Side-chain changes in a minibinder against a coiled coil domain-containing protein

The target is a coiled coil domain-containing protein from Pseudomonadota, or possibly one domain of it. Its binding site is a long, mostly helical surface on which hydrophobic residues such as Trp18, Met25, Phe76, Phe87 and Phe94 lie among charged and polar ones.

The target sequence is: MTDKNAYIEKAKAKIDEWNAEIDKMKAQVDEADADAKIEAQKQLDEAREQRDEAEAKLKELREASDDAWDDMKAGFDKAWDSISGAFDNAMSRFK

The binder has 63 residues in two helices and starts as: SRDEAIVVALEMLASMLRNLVEILDIMVKEGPAGKEKAEKKLEEFKERRKKLYKKFEEALKKQ

Co-folded model of the target and the binder:
Amino acid sequence: MTDKNAYIEKAKAKIDEWNAEIDKMKAQVDEADADAKIEAQKQLDEAREQRDEAEAKLKELREASDDAWDDMKAGFDKAWDSISGAFDNAMSRFK
Amino acid sequence: SRDEAIVVALEMLASMLRNLVEILDIMVKEGPAGKEKAEKKLEEFKERRKKLYKKFEEALKKQ
Repeated sequence: MTDKNAYIEKAKAKIDEWNAEIDKMKAQVDEADADAKIEAQKQLDEAREQRDEAEAKLKELREASDDAWDDMKAGFDKAWDSISGAFDNAMSRFK
Repeated sequence: SRDEAIVVALEMLASMLRNLVEILDIMVKEGPAGKEKAEKKLEEFKERRKKLYKKFEEALKKQ
């Protein structure tokens, strides 16, 4: 297993974690006022669509050449951590 | 309000995933040649994230 493939599996695991957060927010959407529920459901559907596409792109990346992976890995890791950290921080405010 | 904050949090998540898709697409299609393009997309996302997070905080304060 190459370093690229190991990272792709790690990234997929993170996307699965985000999908679990989407599912938790579904319950809160179901209890929201009618107007908020409509808009929240729209955003929930968009997030699920983008999650599915991100998984498809990870699969394509696994099948692509490894040539530049090391050069981009650190920047990509930073983006993942920043994105995940910002979302987790926002979600903790609901408690 | 809490309902407004839920909508904005979901908007943030969708935006995060969309940006991830854009970066992955660049990596798949361009490899090393796309490095600068991917970095530009990440910078654009950071600015959008600041705007959405401010909107989220404002939604929470309106309780």

All structures and changes in binding here are computed, not measured. Each mutant is built on the current lead, the best design so far, and compared with it. Residues with three-letter names belong to the target unless I assign them to the binder, and changes are always in the binder.

We begin with glycine 31 to proline, in the loop between the helices, where the glycine only grazes Met72. With this change, the current lead is predicted to be roughly matched as a binder. Proline rests against Ala68 and Met72, but the second helix loses contacts with Ile83 and Arg93, which may offset that gain. Glycine stays.

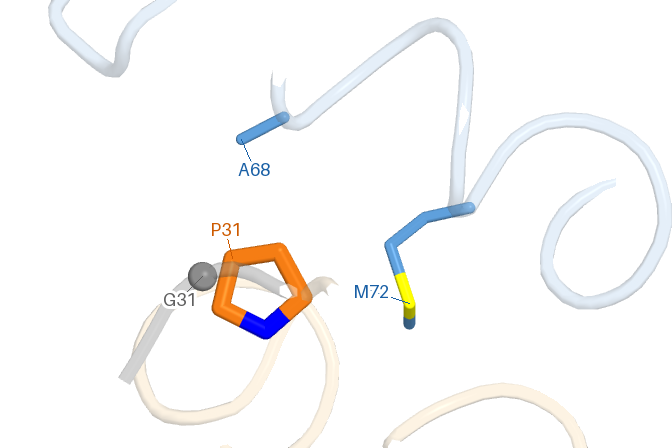
Glycine 31 to proline beside Ala68 and Met72, with the old residue in gray, the new one in orange and target residues in blue. The close-ups each come from a single predicted structure, whose polar contacts are dashed; the description keeps to bonds found in a majority of the models.

Aspartate 25 to tyrosine replaces a first-helix residue that forms a salt bridge with Lys57. The predicted effect is a large reduction in binding, so aspartate is retained. The mutant cannot be placed reliably on the target, which leaves the loss of the charge pair as a plausible cause only.

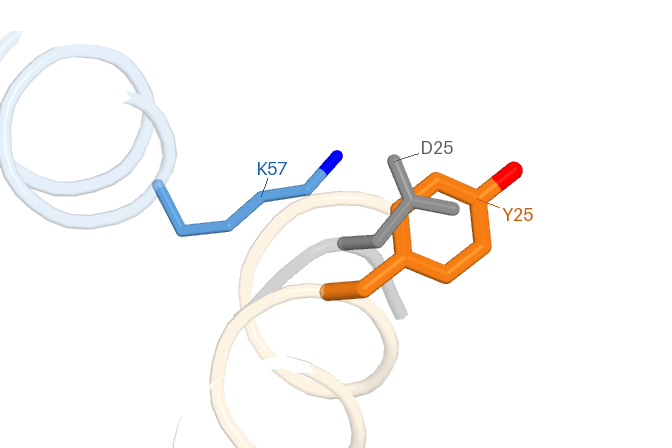
Aspartate 25 to tyrosine, with the target's Lys57.

Alanine 9 to leucine enlarges a first-helix side chain that touches only Phe94. The modelled association is favored over that of the current lead, and this mutant takes its place. Leucine reaches Met25, Ala90 and Met91 as well as Phe94, probably filling hydrophobic space that a methyl group leaves empty.

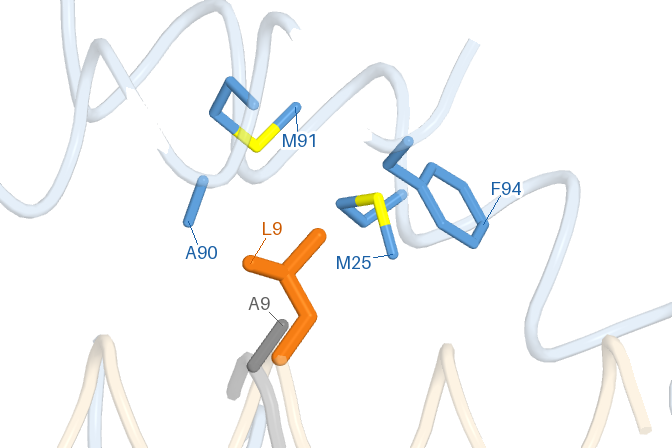
Alanine 9 to leucine among Met25, Ala90, Met91 and Phe94.

Next door, leucine 10 to phenylalanine alters a residue seated against Met25, Ala40, Gln43 and Leu44. Predicted affinity falls sharply, and leucine stays. The ring keeps Ala40 and Gln43 and finds Val29, but gives up Met25 and Leu44. A flat, rigid ring seems to fit this spot less well than a branched chain.

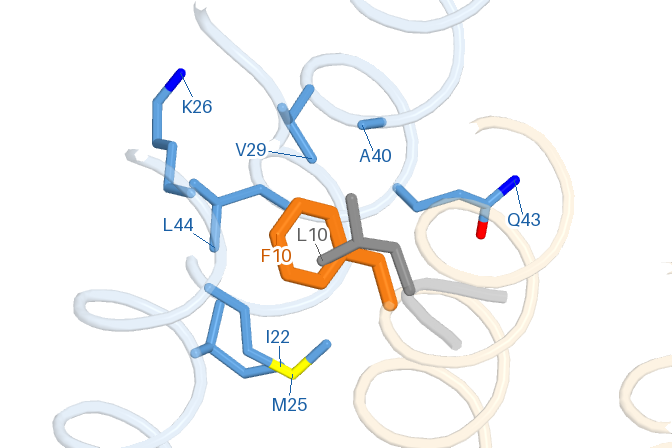
Leucine 10 to phenylalanine, with target neighbors including Met25, Val29, Ala40, Gln43 and Leu44.

Methionine 27 to aspartate comes together with tyrosine 53 to threonine. The methionine, late in the first helix, touches Phe76, while the tyrosine, in the second, hydrogen-bonds to Asn89 and touches Ala90. The current lead is expected to remain much the better binder. The mutant shifts on the target, its aspartate pairing with Arg93 beside Phe94 and its threonine making no lasting contact. A charge facing a hydrophobic patch could drive that shift, but the two changes cannot be separated.

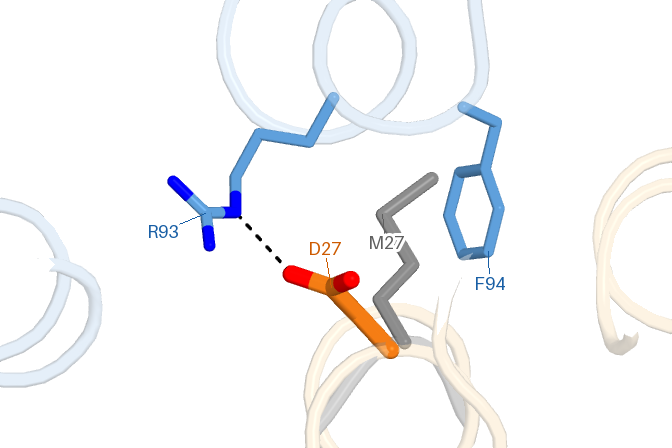
Methionine 27 to aspartate near Arg93 and Phe94, with the old binder superimposed on the new pose.

Near the amino terminus, arginine 2 to histidine is paired with alanine 5 to isoleucine. Both original residues touch Phe94, and the arginine also hydrogen-bonds to Gln28. The pair does essentially nothing to predicted binding and is not kept. Histidine merely brushes Gln28, and isoleucine finds no partner beyond Phe94. Either both effects are small or they cancel.

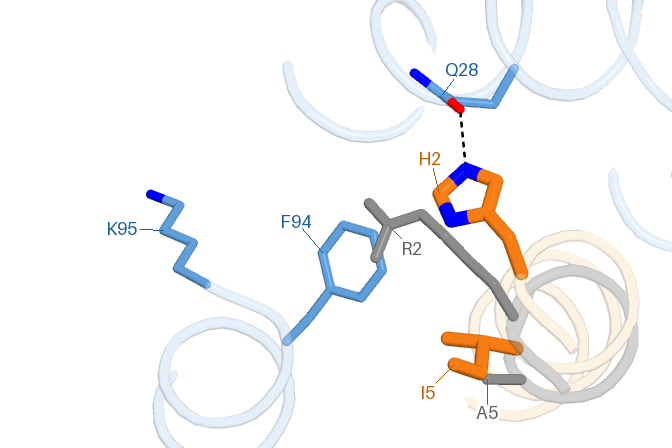
Arginine 2 to histidine and alanine 5 to isoleucine, with Gln28, Phe94 and Lys95.

Tyrosine 53 to phenylalanine removes the hydroxyl from a residue that lies against Asn89 and Ala90 and hydrogen-bonds to the former. The computed association is on par with that of the current lead, which stays. Phenylalanine retains only Ala90, suggesting that the hydrogen bond adds little on balance.

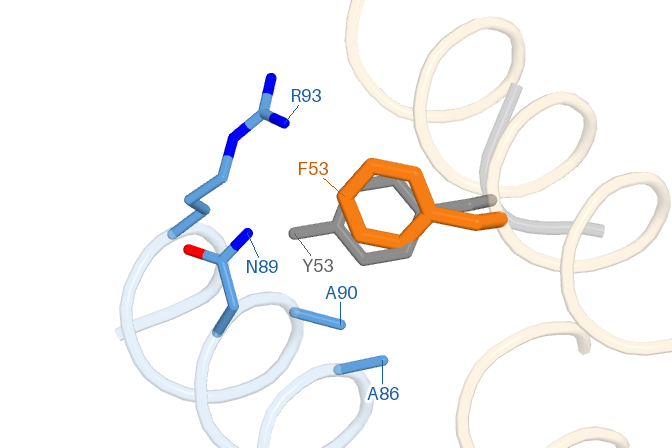
Tyrosine 53 to phenylalanine beside Ala86, Asn89, Ala90 and Arg93.

Alanine 5 to tryptophan and proline 32 to tryptophan act at opposite ends of the interface, where the alanine meets Phe94 and the proline, opening the second helix, meets Ala68 and Met72. Predicted affinity worsens, and neither is kept. Tryptophan 5 lies against Arg93 and Phe94, tryptophan 32 turns to Asp71, and the binder's Phe56 loses Phe94. Either bulky ring could be unsettling the second helix.

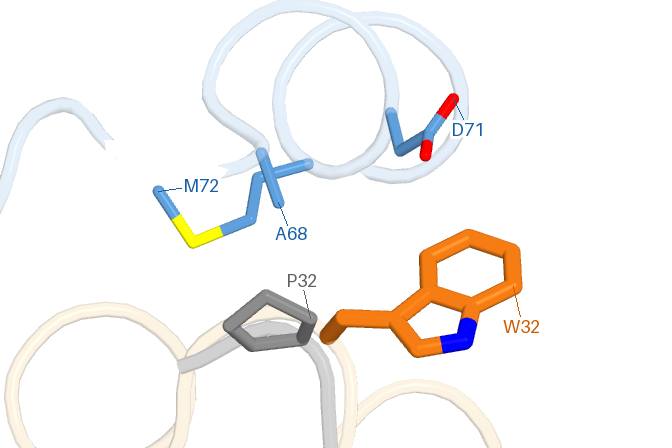
Proline 32 to tryptophan, with Ala68, Asp71 and Met72.

Leucine 17 to aspartate changes the middle of the first helix, where leucine sits among Trp18, Ala47, Gln50 and Arg51. The current lead is predicted to remain the better binder by a wide margin. Aspartate keeps only Gln50. It probably costs both the hydrophobic packing and the energy needed to strip water from a carboxylate.

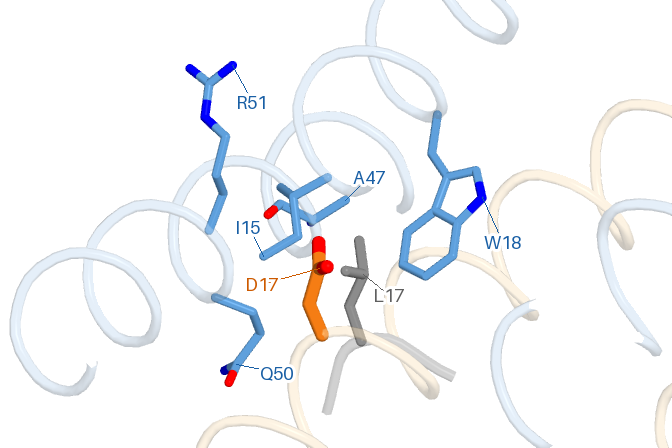
Leucine 17 to aspartate among Ile15, Trp18, Ala47, Gln50 and Arg51.

Methionine 16 to arginine is combined with isoleucine 23 to tyrosine, both in the first helix. The methionine contacts Ile83, Ala86 and Phe87, and the isoleucine contacts Ala79. Together the changes improve predicted binding, and both join leucine 9 in the current lead. Arginine lies along Trp18 and Phe87, hydrogen-bonds to the Ser84 backbone and forms a salt bridge with Asp88. Tyrosine spreads over Phe76, Ala79 and Ile83. The polar anchoring, the broader aromatic contact or both could account for the gain.

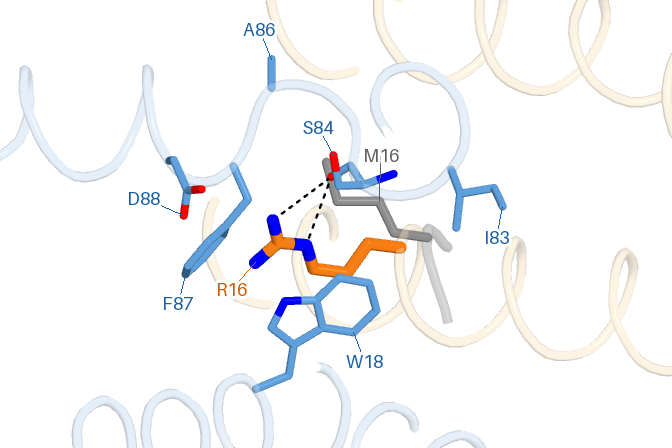
Methionine 16 to arginine, with Trp18, Ile83, Ser84, Ala86, Phe87 and Asp88.

Leucine 9 to tyrosine comes with leucine 24 to tryptophan. The first leucine nestles among Met25, Phe87, Ala90, Met91 and Phe94, while the second, farther along the same helix, touches Tyr7, Lys57 and Leu58. The modelled association is disfavored, so both leucines stay. Tyrosine hydrogen-bonds to Glu21 but loses Phe87 and Ala90, and tryptophan reaches a wider patch including Ile15, Leu61 and Phe76. One or both rings may be too large to sit comfortably.

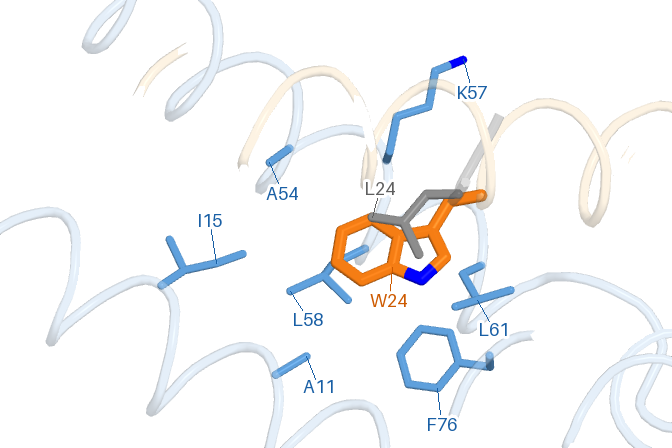
Leucine 24 to tryptophan, with target neighbors including Ile15, Lys57, Leu58, Leu61 and Phe76.

Aspartate 25 to arginine reverses the charge of the residue paired with Lys57. Predicted affinity drops steeply, and aspartate stays. Arginine finds a salt bridge with Glu53, but places a positive charge close to Lys57. Taken with the tyrosine result, this suggests that the acid opposite Lys57 is what matters.

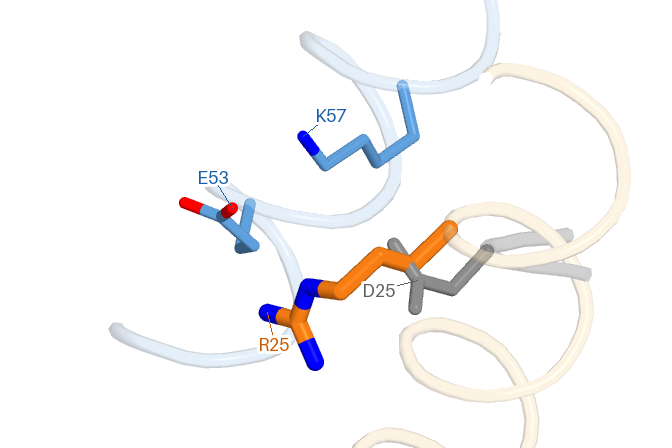
Aspartate 25 to arginine beside Glu53 and Lys57.

Arginine 16 to histidine shortens the side chain that runs past Trp18 and Phe87 to Ser84 and Asp88. The current lead is expected to bind far better than this mutant and is retained. Histidine touches Trp18, Ile83 and Phe87 but makes neither the backbone hydrogen bond nor the salt bridge. Since only this residue differs, arginine's reach and charge appear important in their own right.

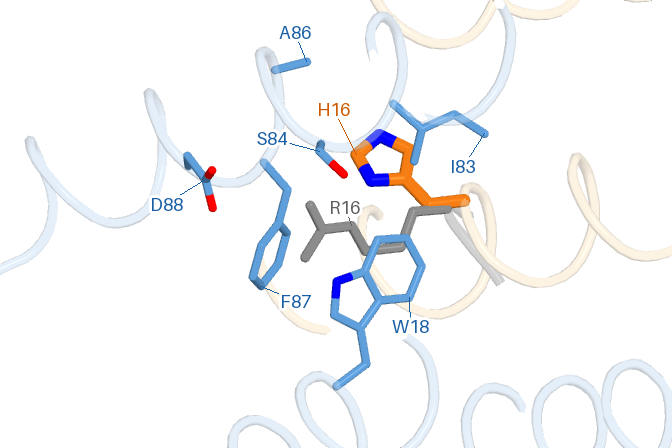
Arginine 16 to histidine, with target neighbors including Trp18, Ile83, Ser84, Phe87 and Asp88.

Glycine 31 to tyrosine puts a ring in the loop, where glycine has only a glancing contact with Met72. The change reduces predicted binding and is dropped. Tyrosine touches Ala68 and Met72 and hydrogen-bonds to Asp71, yet the binder's Arg16 loses its hold on Ser84. Accommodating the ring may disturb the wider interface more than the compact proline does.

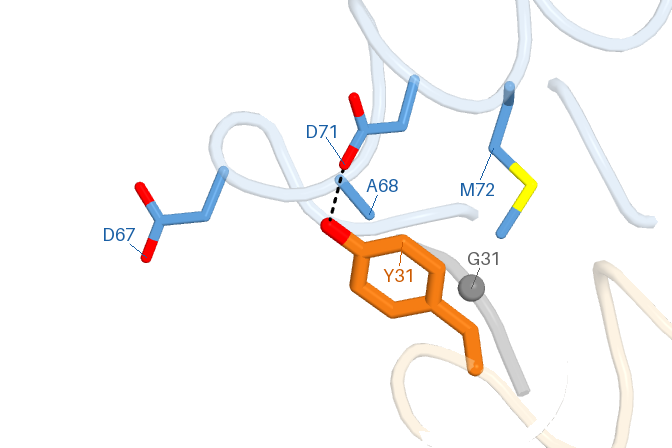
Glycine 31 to tyrosine, with Asp67, Ala68, Asp71 and Met72.

Alanine 38 to arginine changes a second-helix position with no persistent target contact. The computed association is favored, and this mutant becomes the current lead. Arginine only skims Met72, while the binder's Met27 regains contact with Phe76. The benefit may be indirect, since the arginine's own contact does not explain it.

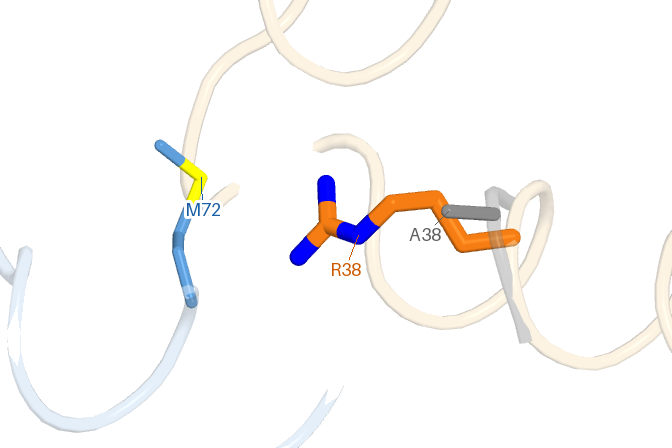
Alanine 38 to arginine near Met72.

In the first helix, glutamate 11 to tyrosine is paired with asparagine 19 to tryptophan. The glutamate touches Gln43, and the asparagine rests on Ile83 and hydrogen-bonds to its backbone. Predicted affinity is much worse, and neither is kept. Tyrosine still meets Gln43, while tryptophan touches Ala79 and Ile83 without the hydrogen bond. That lost bond is a reasonable suspect, though either change could be responsible.

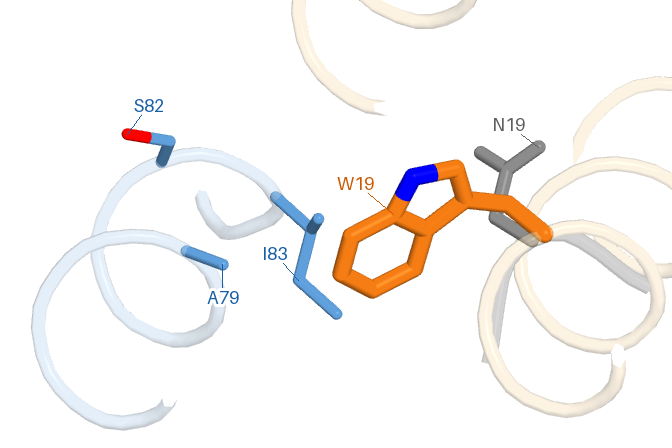
Asparagine 19 to tryptophan beside Ala79, Ser82 and Ile83.

Arginine 16 to tryptophan comes with valine 28 to phenylalanine. The arginine engages Trp18, Ser84, Phe87 and Asp88, and the valine, near the end of the first helix, touches Glu60 and Leu61. The current lead is predicted to stay far ahead as a binder. Tryptophan settles against Trp18, Trp80 and Ile83 without the arginine's polar bonds, and phenylalanine keeps only Glu60. This agrees with the histidine result, although losing Leu61 may contribute too.

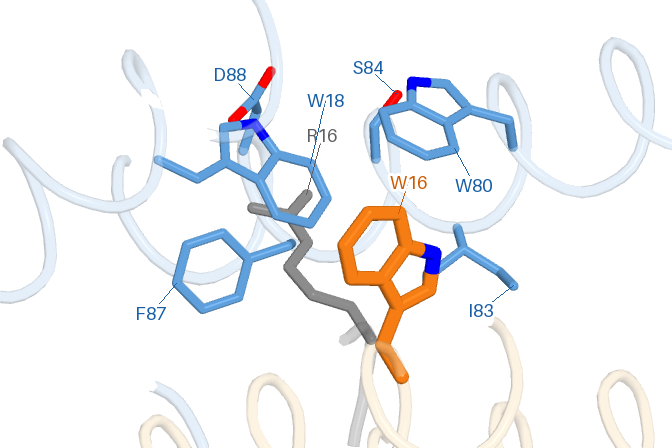
Arginine 16 to tryptophan, with Trp18, Trp80, Ile83, Ser84, Phe87 and Asp88.

Arginine 2 to valine and aspartate 3 to valine alter the start of the first helix. The arginine bonds to Gln28 and touches Phe94. The aspartate touches Ala32 and Ala36 and hydrogen-bonds to the backbone of Asp33, despite their like charges. The pair greatly reduces predicted binding and is dropped. The valines keep only Phe94 and Ala32, respectively. Because the Gln28 bond is also lost in the earlier histidine 2 mutant without clear cost, I suspect position 3, though neither change is tested alone.

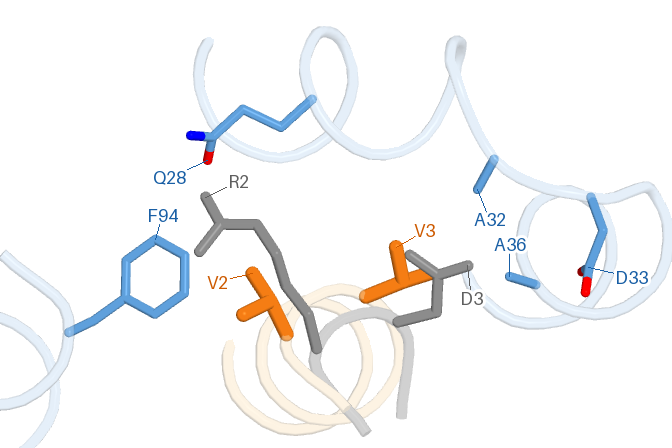
Arginine 2 to valine and aspartate 3 to valine, with Gln28, Ala32, Asp33, Ala36 and Phe94.

Leucine 17 to isoleucine moves the branch point of the side chain surrounded by Trp18, Ala47, Gln50 and Arg51. The modelled association is disfavored, and leucine stays. Isoleucine has the same partners, but the binder's Arg16 and Asn19 lose their hydrogen bonds to the target backbone. Shape seems to matter here as well as hydrophobicity, although the predicted penalty is smaller than for aspartate.

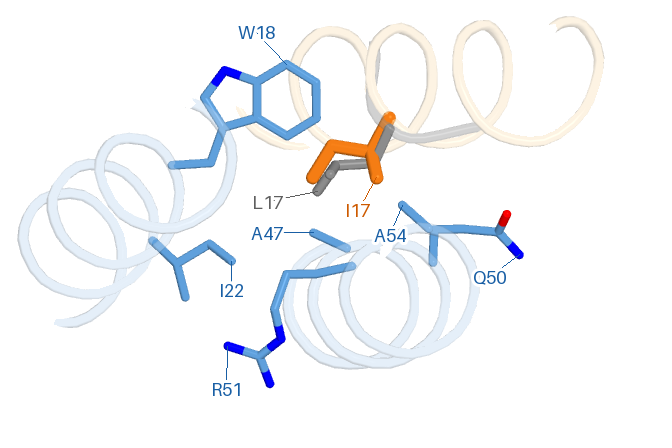
Leucine 17 to isoleucine, with target neighbors including Trp18, Ala47, Gln50 and Arg51.

The best design overall carries alanine 9 to leucine, methionine 16 to arginine, isoleucine 23 to tyrosine and alanine 38 to arginine. It is predicted to bind far better than the starting design, and its interface is modelled with confidence.

Its sequence is: SRDEAIVVLLEMLASRLRNLVEYLDIMVKEGPAGKEKREKKLEEFKERRKKLYKKFEEALKKQ

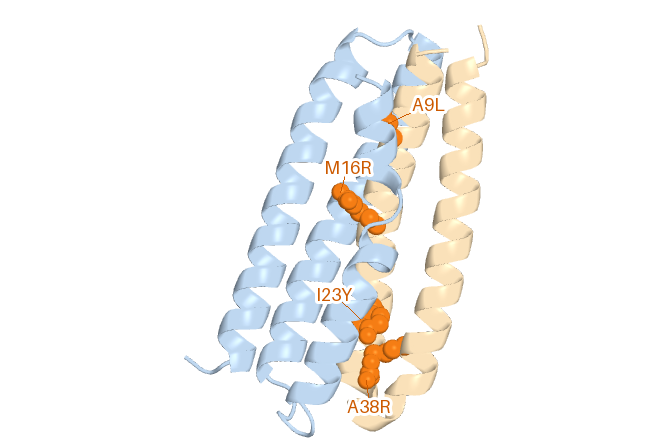
The whole final complex, with the target in pale blue, the binder in pale orange and the side chains that differ from the start as orange spheres.

The predictions favor a binder whose first helix carries most of the interface, supported by the second. They favor leucine at binder positions 9, 10 and 17, facing Met25 and Phe94, Ala40 and Leu44, and Trp18 and Ala47, respectively. Alongside that packing they favor matched charges, with the binder's Arg16 reaching Asp88 and the Ser84 backbone, and its Asp25 paired with Lys57. Arginine at position 38 also helps, for unclear reasons. The binder's Asp3 and Asn19, which bond to the target backbone, and its Tyr23, Leu24 and Met27, which gather around Phe76, look worth keeping, though that evidence comes from paired changes.

Proline at binder position 31 and phenylalanine at 53 appear tolerated. The predictions argue against phenylalanine at 10, an acid or a beta-branched side chain at 17, tyrosine at 31, and giving up the charge pairs at 16 and 25. Larger rings deserve caution generally, because touching more of this target often fails to improve predicted binding.